Client: A lysine juts from one of the target's helices, beside a row of hydrophobic strand residues. The target is a LytTR family DNA-binding domain-containing protein from Alishewanella, possibly just one domain of it.

Target sequence: MYLKSELHYLLVVTTAGQALILANLKDAIGKCRELDGIQPHRSFWVSRSAIVRFKKLGREGVLVLHDHTEIPVSRSKVKAVQLFLEQAPLSSLSP

Starting minibinder: SNSSASAAEIAKAKKRGRRLVKKLDRIAKKAKKKGSASKKTVDRLKGPVKSGKKLIKKTDDHEFLILLSAAISVSIDKYGPLS

Predicted structure:
Amino acid sequence: MYLKSELHYLLVVTTAGQALILANLKDAIGKCRELDGIQPHRSFWVSRSAIVRFKKLGREGVLVLHDHTEIPVSRSKVKAVQLFLEQAPLSSLSP
Amino acid sequence: SNSSASAAEIAKAKKRGRRLVKKLDRIAKKAKKKGSASKKTVDRLKGPVKSGKKLIKKTDDHEFLILLSAAISVSIDKYGPLS
Repeated sequence: MYLKSELHYLLVVTTAGQALILANLKDAIGKCRELDGIQPHRSFWVSRSAIVRFKKLGREGVLVLHDHTEIPVSRSKVKAVQLFLEQAPLSSLSP
Repeated sequence: SNSSASAAEIAKAKKRGRRLVKKLDRIAKKAKKKGSASKKTVDRLKGPVKSGKKLIKKTDDHEFLILLSAAISVSIDKYGPLS
């Protein structure tokens, strides 16, 4: 599941469907702090459960999602994304 | 952690989502009646009301319900003063 900021709209994308809301990304992130996710780029927020892997491309990268969508990771966010992915997913905490 | 929420948590999230959709609908209607927003802006507010109602009814995805409510709440905060 992820959010994408577009001109005037916030696109909410999930397995159940998608919705286009007249809202900005920064404020929406502030209102859903209970969700486990990260902002890898100024225009995107991605839940941990959606991420398959990080693919580093020089000083930047992409997050590959389960639906094969590639979400950009800006240079300033690469370290934060790497640290976020070093945490075990909540669903895999019990051996 | 549990990736699926309980039926009670899902029901609570749906109730909150429906409440927020109703509030956004009221904001859009008041803004139209007062002339404080253009027809285009009113239509843009009403689009999420219609799509939000459908998705809340259709889904049991708790994470989505929380995210949808967060996005609608942002719209309420931004456009509530215009109504």

Consultant: That is target Lys31, which faces the binder's third helix. All structures and binding effects here are computed from a model of the interface, not measured.

Client: Take A70Q+K78Q. Binder Ala70 rests against that lysine, and Lys78 has no steady partner.

Consultant: This candidate is a much poorer predicted binder, with no reliable placement. Glutamine may crowd the space alanine fits, though neither edit is isolated.

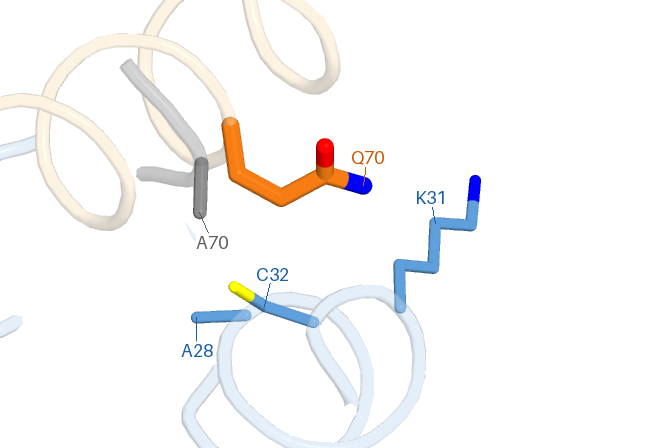
A70Q near target Ala28, Lys31 and Cys32, with the old side chain gray, the new one orange and target residues blue. Dashes in these pictures mark polar contacts in a single prediction; a bond that most other predictions lack is treated as absent in the text.

Client: What about I72Y+S73K? Binder Ile72 meets target Ile21, and Ser73 meets target Lys31.

Consultant: It is a poorer predicted binder, and its position is uncertain. Facing lysine with lysine could cause repulsion, and tyrosine adds bulk.

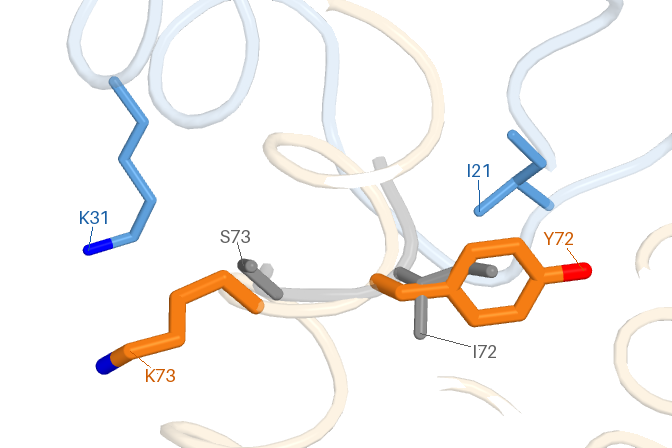
I72Y+S73K beside target Ile21 and Lys31.

Client: And L55A+D61S? Binder Leu55 lies against target Ala19, while Asp61 grazes target Thr15.

Consultant: The pair gives a poorer predicted binder that the model cannot place confidently. Trimming leucine plausibly removes hydrophobic cover from the target's strand.

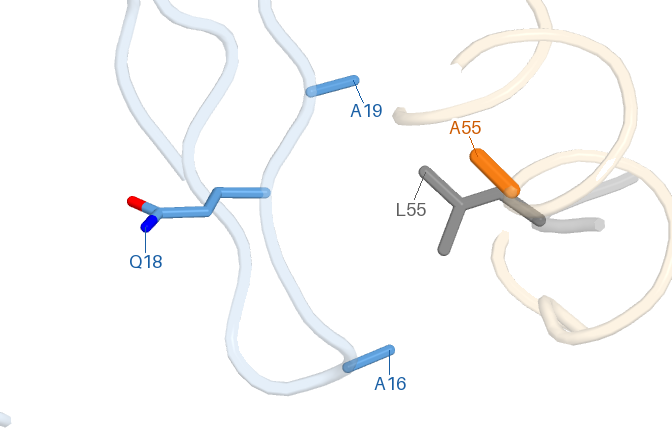
L55A near target Ala16, Gln18 and Ala19.

Client: L45R+L55S replaces the binder leucines touching target Leu22 and Ala19, respectively.

Consultant: That is a far poorer predicted binder, without a settled arrangement. Charged and polar side chains probably suit these greasy partners badly.

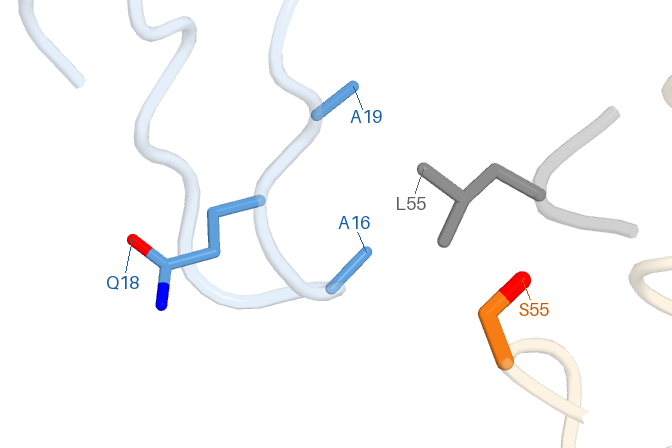
L55S, overlaid on the baseline pose, near target Ala16, Gln18 and Ala19.

Client: How about E63Y+Y79W? Binder Glu63 contacts target Met1 and Leu35, and Tyr79 contacts target Leu22.

Consultant: It comes out a poorer predicted binder. Either larger side chain might fit badly, but no dependable structure shows which. The starting design remains the baseline.

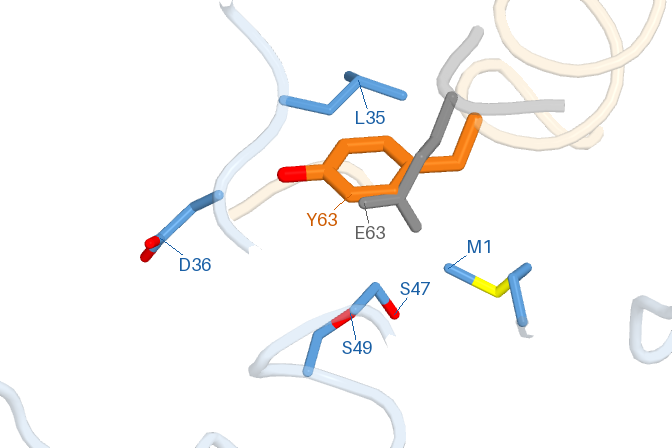
E63Y among target Met1, Leu35, Asp36, Ser47 and Ser49.

Client: Consider R44D+P48A. Binder Arg44 leans on target Tyr9 and Leu22, and Pro48 on target Ile21.

Consultant: This is a far better predicted binder and becomes the baseline. Asp44 and Ala48 keep those contacts, and binder Asp44 and Lys40 now hydrogen-bond to target Tyr9. Binder Ser51 and Leu55 gain strand contacts, while Leu67 and Leu68 lose some packing. Removing proline may also steady the second helix, so the credit is shared.

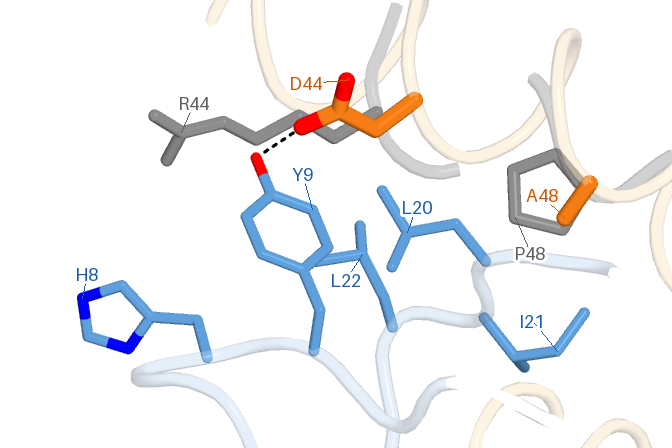
R44D+P48A beside target Tyr9, Ile21 and Leu22.

Client: S51A+T59S? Binder Ser51 touches target Ala19, and Thr59 brushes target Ala16.

Consultant: It is a comparable predicted binder, so the baseline stays. Both contacts persist, suggesting that neither the serine hydroxyl nor the threonine methyl matters much.

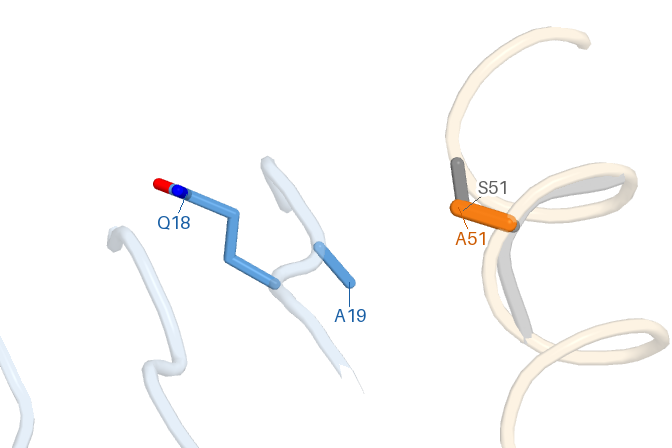
S51A near target Gln18 and Ala19.

Client: Now L67A+S73D. Binder Leu67 sits among target Met1, Leu3, Val12, Leu35 and Trp45, with Ser73 against target Lys31.

Consultant: The result is a better predicted binder, and both edits carry forward. Ala67 retains only target Met1, while Asp73 forms a salt bridge with target Lys31. Charge pairing may outweigh the lost packing, or alanine may let the helix settle more comfortably.

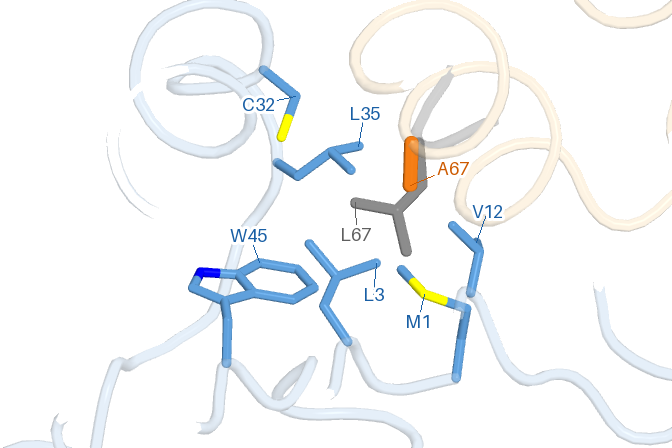
L67A facing target Met1, Leu3, Val12, Leu35 and Trp45.

Client: What of A7P+G52S+E63I+I66V? Binder Ala7 and Gly52 have no steady partners. Glu63 touches target Leu35 and hydrogen-bonds to target Ser49, and Ile66 touches target Glu34 and Leu35.

Consultant: Together they make a better predicted binder, the new baseline. Ile63 gives up the hydrogen bond but nestles against target Met1, Leu35, Trp45 and Ser47. Val66 keeps target Leu35, Ser52 skims target Ala19 and Ile21, and Pro7 stays clear. Isoleucine in that largely hydrophobic patch is a likely contributor, though not tested alone.

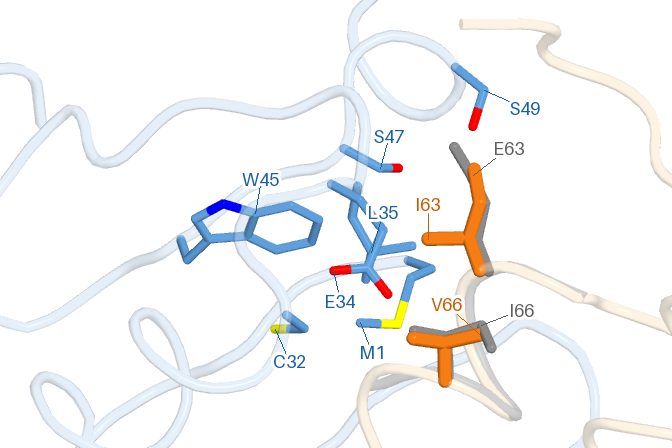
E63I+I66V with target Met1, Glu34, Leu35, Trp45, Ser47 and Ser49.

Client: S3E+S52G+I72V+S75N? Binder Ser3 grazes target Leu90, Ser52 target Ala19 and Ile21, and Ile72 target Ile21. Ser75 hydrogen-bonds to the backbone of target Leu22.

Consultant: That is a much poorer predicted binder, with no trustworthy placement. Asparagine may not reproduce serine's short reach to the backbone, but the other edits cloud the cause.

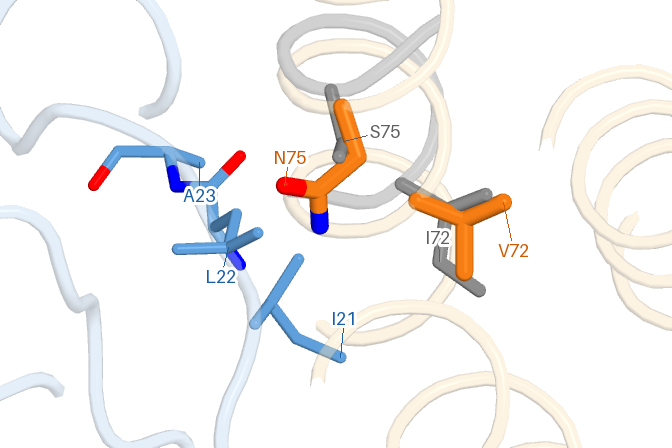
I72V+S75N, overlaid on the baseline pose, beside target Ile21, Leu22 and Ala23.

Client: Take S36L+D61S. Binder Ser36 has no steady contact, and Asp61 now hydrogen-bonds to target Thr14.

Consultant: It is a poorer predicted binder. Neither new residue engages the target, and binder Ile63 loses target Trp45 and Ser47. Aspartate may help position the start of the third helix.

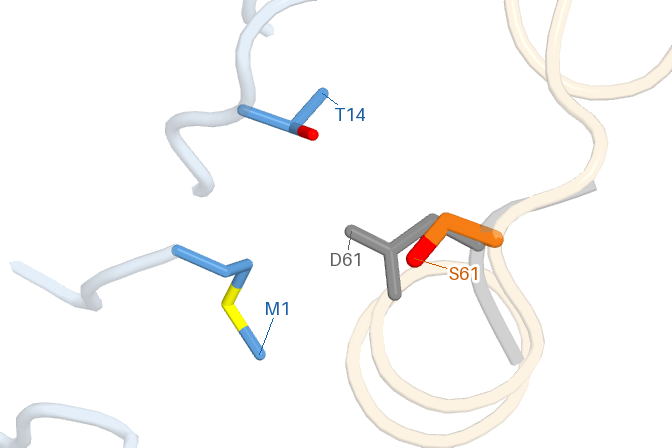
D61S near target Met1 and Thr14.

Client: And S51M+L55H+V74D+S75M? Binder Ser51 meets target Ala19, and Leu55 spans target Ala16 through Ala19. Val74 sits among target Ala23, Asp27, Ala28 and Lys31, while Ser75 bonds to target Leu22's backbone.

Consultant: A far poorer predicted binder emerges, its arrangement unresolved. Asp74 would bring negative charge close to target Asp27, and methionine lacks serine's hydroxyl. Any of the edits could contribute.

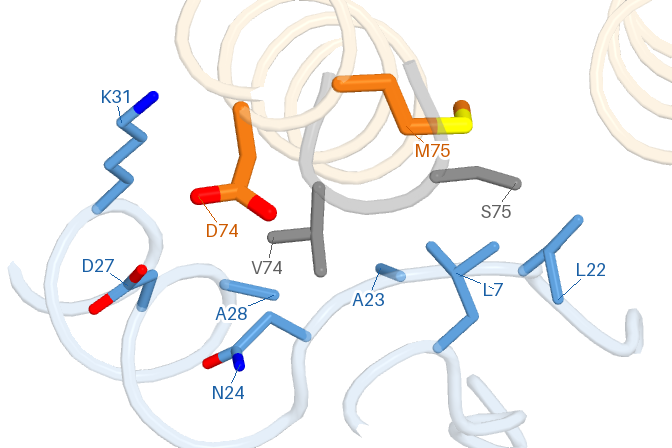
V74D+S75M near target Leu22, Ala23, Asp27, Ala28 and Lys31.

Client: V66I+D77W? Binder Val66 touches target Leu35, and Asp77 forms a salt bridge with target Lys31.

Consultant: This is about as good a predicted binder, and the baseline stands. Ile66 keeps its partner, while Trp77 finds none. The lost bridge seems dispensable, perhaps because binder Asp73 also pairs with that lysine.

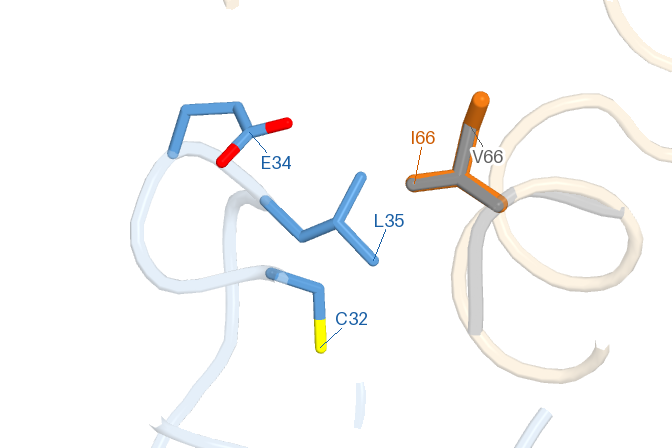
V66I beside target Cys32, Glu34 and Leu35.

Client: A48L+D77S changes that same bridging aspartate, plus binder Ala48 against target Ile21.

Consultant: It is a much poorer predicted binder that cannot be placed reliably. Since the bridge looks expendable, crowding by leucine is the likelier explanation.

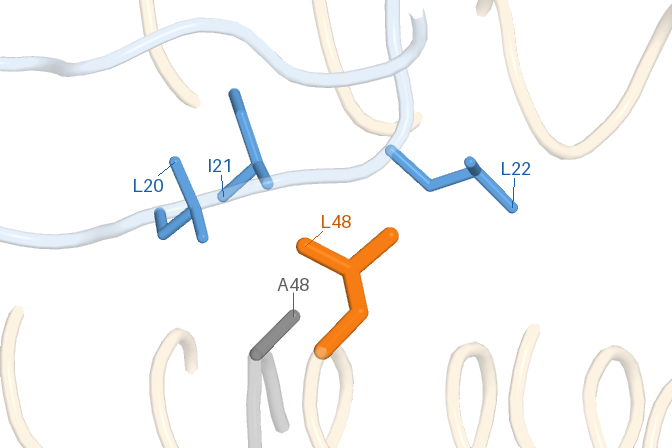
A48L facing target Leu20, Ile21 and Leu22.

Client: What about L55F+F64W+I72E+D73N? Binder Leu55 covers target Ala16 through Ala19, and Phe64 contacts target Met1, Val12 and Thr14. Ile72 brushes target Ile21, and Asp73 pairs with target Lys31.

Consultant: They yield a far poorer predicted binder of uncertain orientation. Larger rings, an acid beside target Ile21 and a lost salt bridge are all plausible costs.

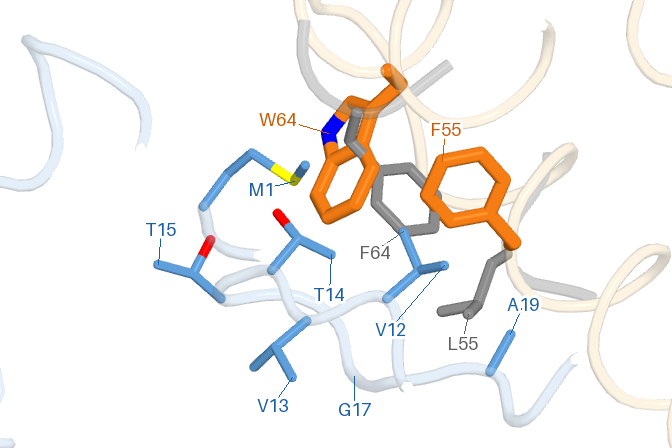
L55F+F64W, overlaid on the baseline pose, near target Met1, Val12, Thr14, Gly17 and Ala19.

Client: T59I+I72R? Binder Thr59 and Ile72 only lightly contact target Ala16 and Ile21, respectively.

Consultant: This is a much poorer predicted binder, with no dependable docking. Such light contacts don't explain the drop, though arginine may sit badly near a hydrophobic surface.

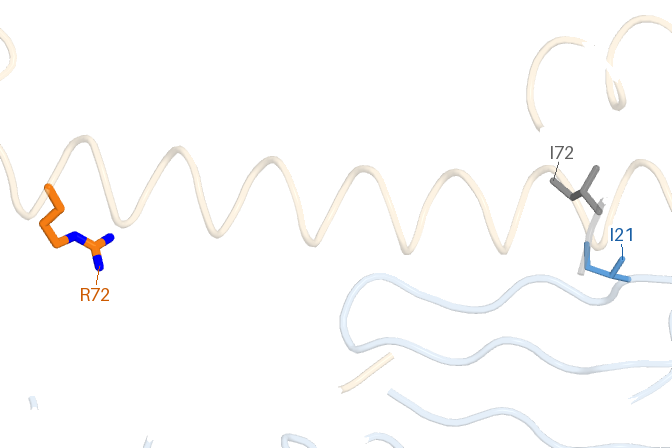
I72R, overlaid on the baseline pose, beside target Ile21.

Client: Consider T41W+F64M. Binder Thr41 grazes target Leu22, and Phe64 lies against target Met1, Val12 and Thr14.

Consultant: It is a similar predicted binder, so neither edit is kept. Trp41 still only grazes, and Met64 trades target Val12 for Tyr2. Binder Leu55 shifts toward target Thr14, and Asp61 loses its hydrogen bond, while Ser51 gains one to target Leu20's backbone. Flexible methionine seems to fit, with gains offsetting losses.

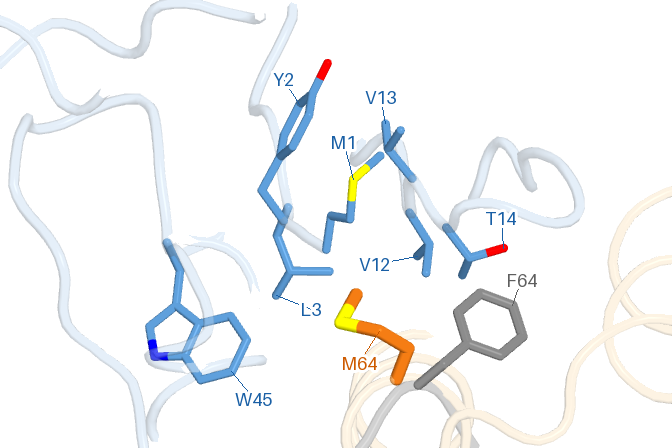
F64M among target Met1, Tyr2, Val12 and Thr14.

Client: And A48P+I63Y+F64I+K78E? Binder Ala48 touches target Ile21, and Ile63 target Met1, Leu35, Trp45 and Ser47. Phe64 touches target Met1, Val12 and Thr14, while Lys78 has no steady partner.

Consultant: That makes a far poorer predicted binder. Pro48 keeps its contact and Tyr63 adds a hydrogen bond to target Asp36's backbone, but Ile64 retains only target Thr14. Glu78 approaches the like-charged target Asp27, binder Asp61 loses its bond, and Leu55 leaves target Ala19. Repulsion, thinner packing and proline in a helix could each hurt.

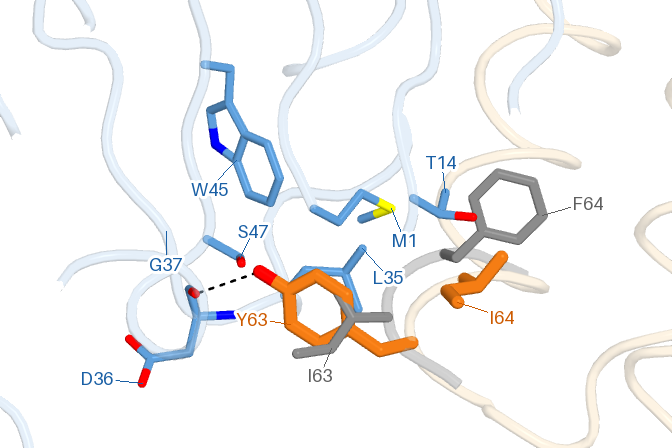
I63Y+F64I near target Met1, Thr14, Leu35, Asp36, Trp45 and Ser47.

Client: L45Y+F64Y? Binder Leu45 rests on target Leu22, and Phe64 on target Met1, Val12 and Thr14.

Consultant: It is a much poorer predicted binder. Tyr45 keeps its partner, but Tyr64 loses target Val12. Binder Asp44 parts from target Leu22, Asp61 from target Thr14, and Ile63 from target Trp45. Methionine loses Val12 too without an overall cost, so the tyrosines' bulk or hydroxyls more likely disturb the wider fit.

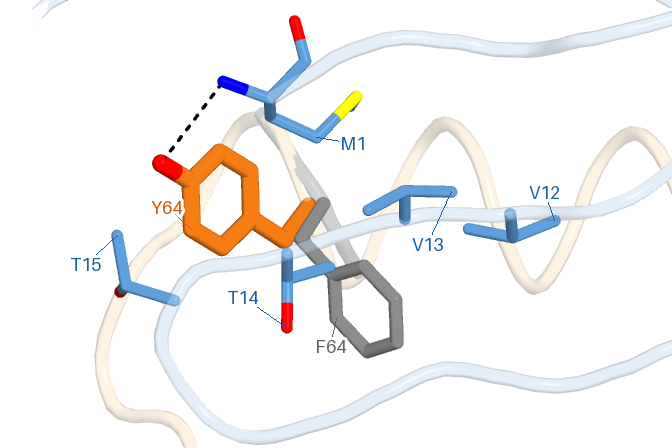
F64Y beside target Met1, Val12 and Thr14.

Client: Which design comes out best overall?

Consultant: The baseline carrying A7P+R44D+P48A+G52S+E63I+I66V+L67A+S73D is a far better predicted binder than the start, with a confidently modelled interface.

Final sequence: SNSSASPAEIAKAKKRGRRLVKKLDRIAKKAKKKGSASKKTVDDLKGAVKSSKKLIKKTDDHIFLVALSAAIDVSIDKYGPLS

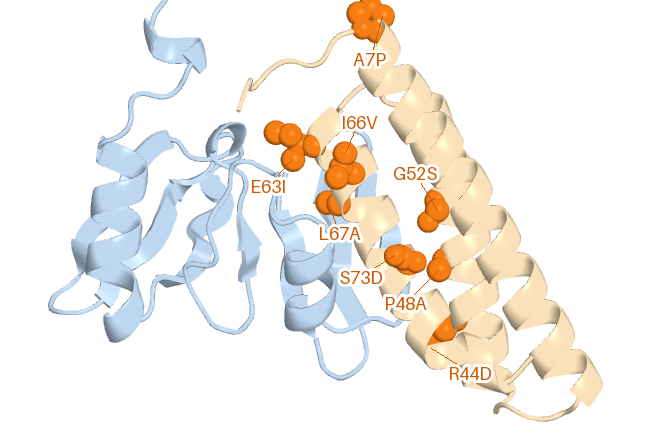
The final complex, with the target pale blue, the binder pale orange and the changed side chains as orange spheres.

Client: So what does this target want from a binder?

Consultant: The predictions favor two closely fitted helices, though grouped edits leave individual roles uncertain. On the binder's second helix, they favor Asp44 bonding to target Tyr9, a small Ala48 against target Ile21, and leucines at 45 and 55 covering the strands.

On the third, they favor Ile63 by target Leu35 and Trp45, phenylalanine or methionine at 64, small side chains at 67 and 70, and isoleucine at 72. Asp73 pairs with target Lys31, Val74 fits beside target Ala28, and Ser75 reaches target Leu22's backbone. Loop residue Asp61 seems worth keeping, while Asp77 looks optional.

They disfavor bulk or proline at binder position 48, tyrosine at 63 or 64, polar replacements for those leucines, charge at 72, positive charge facing target Lys31, and acids crowding target Asp27.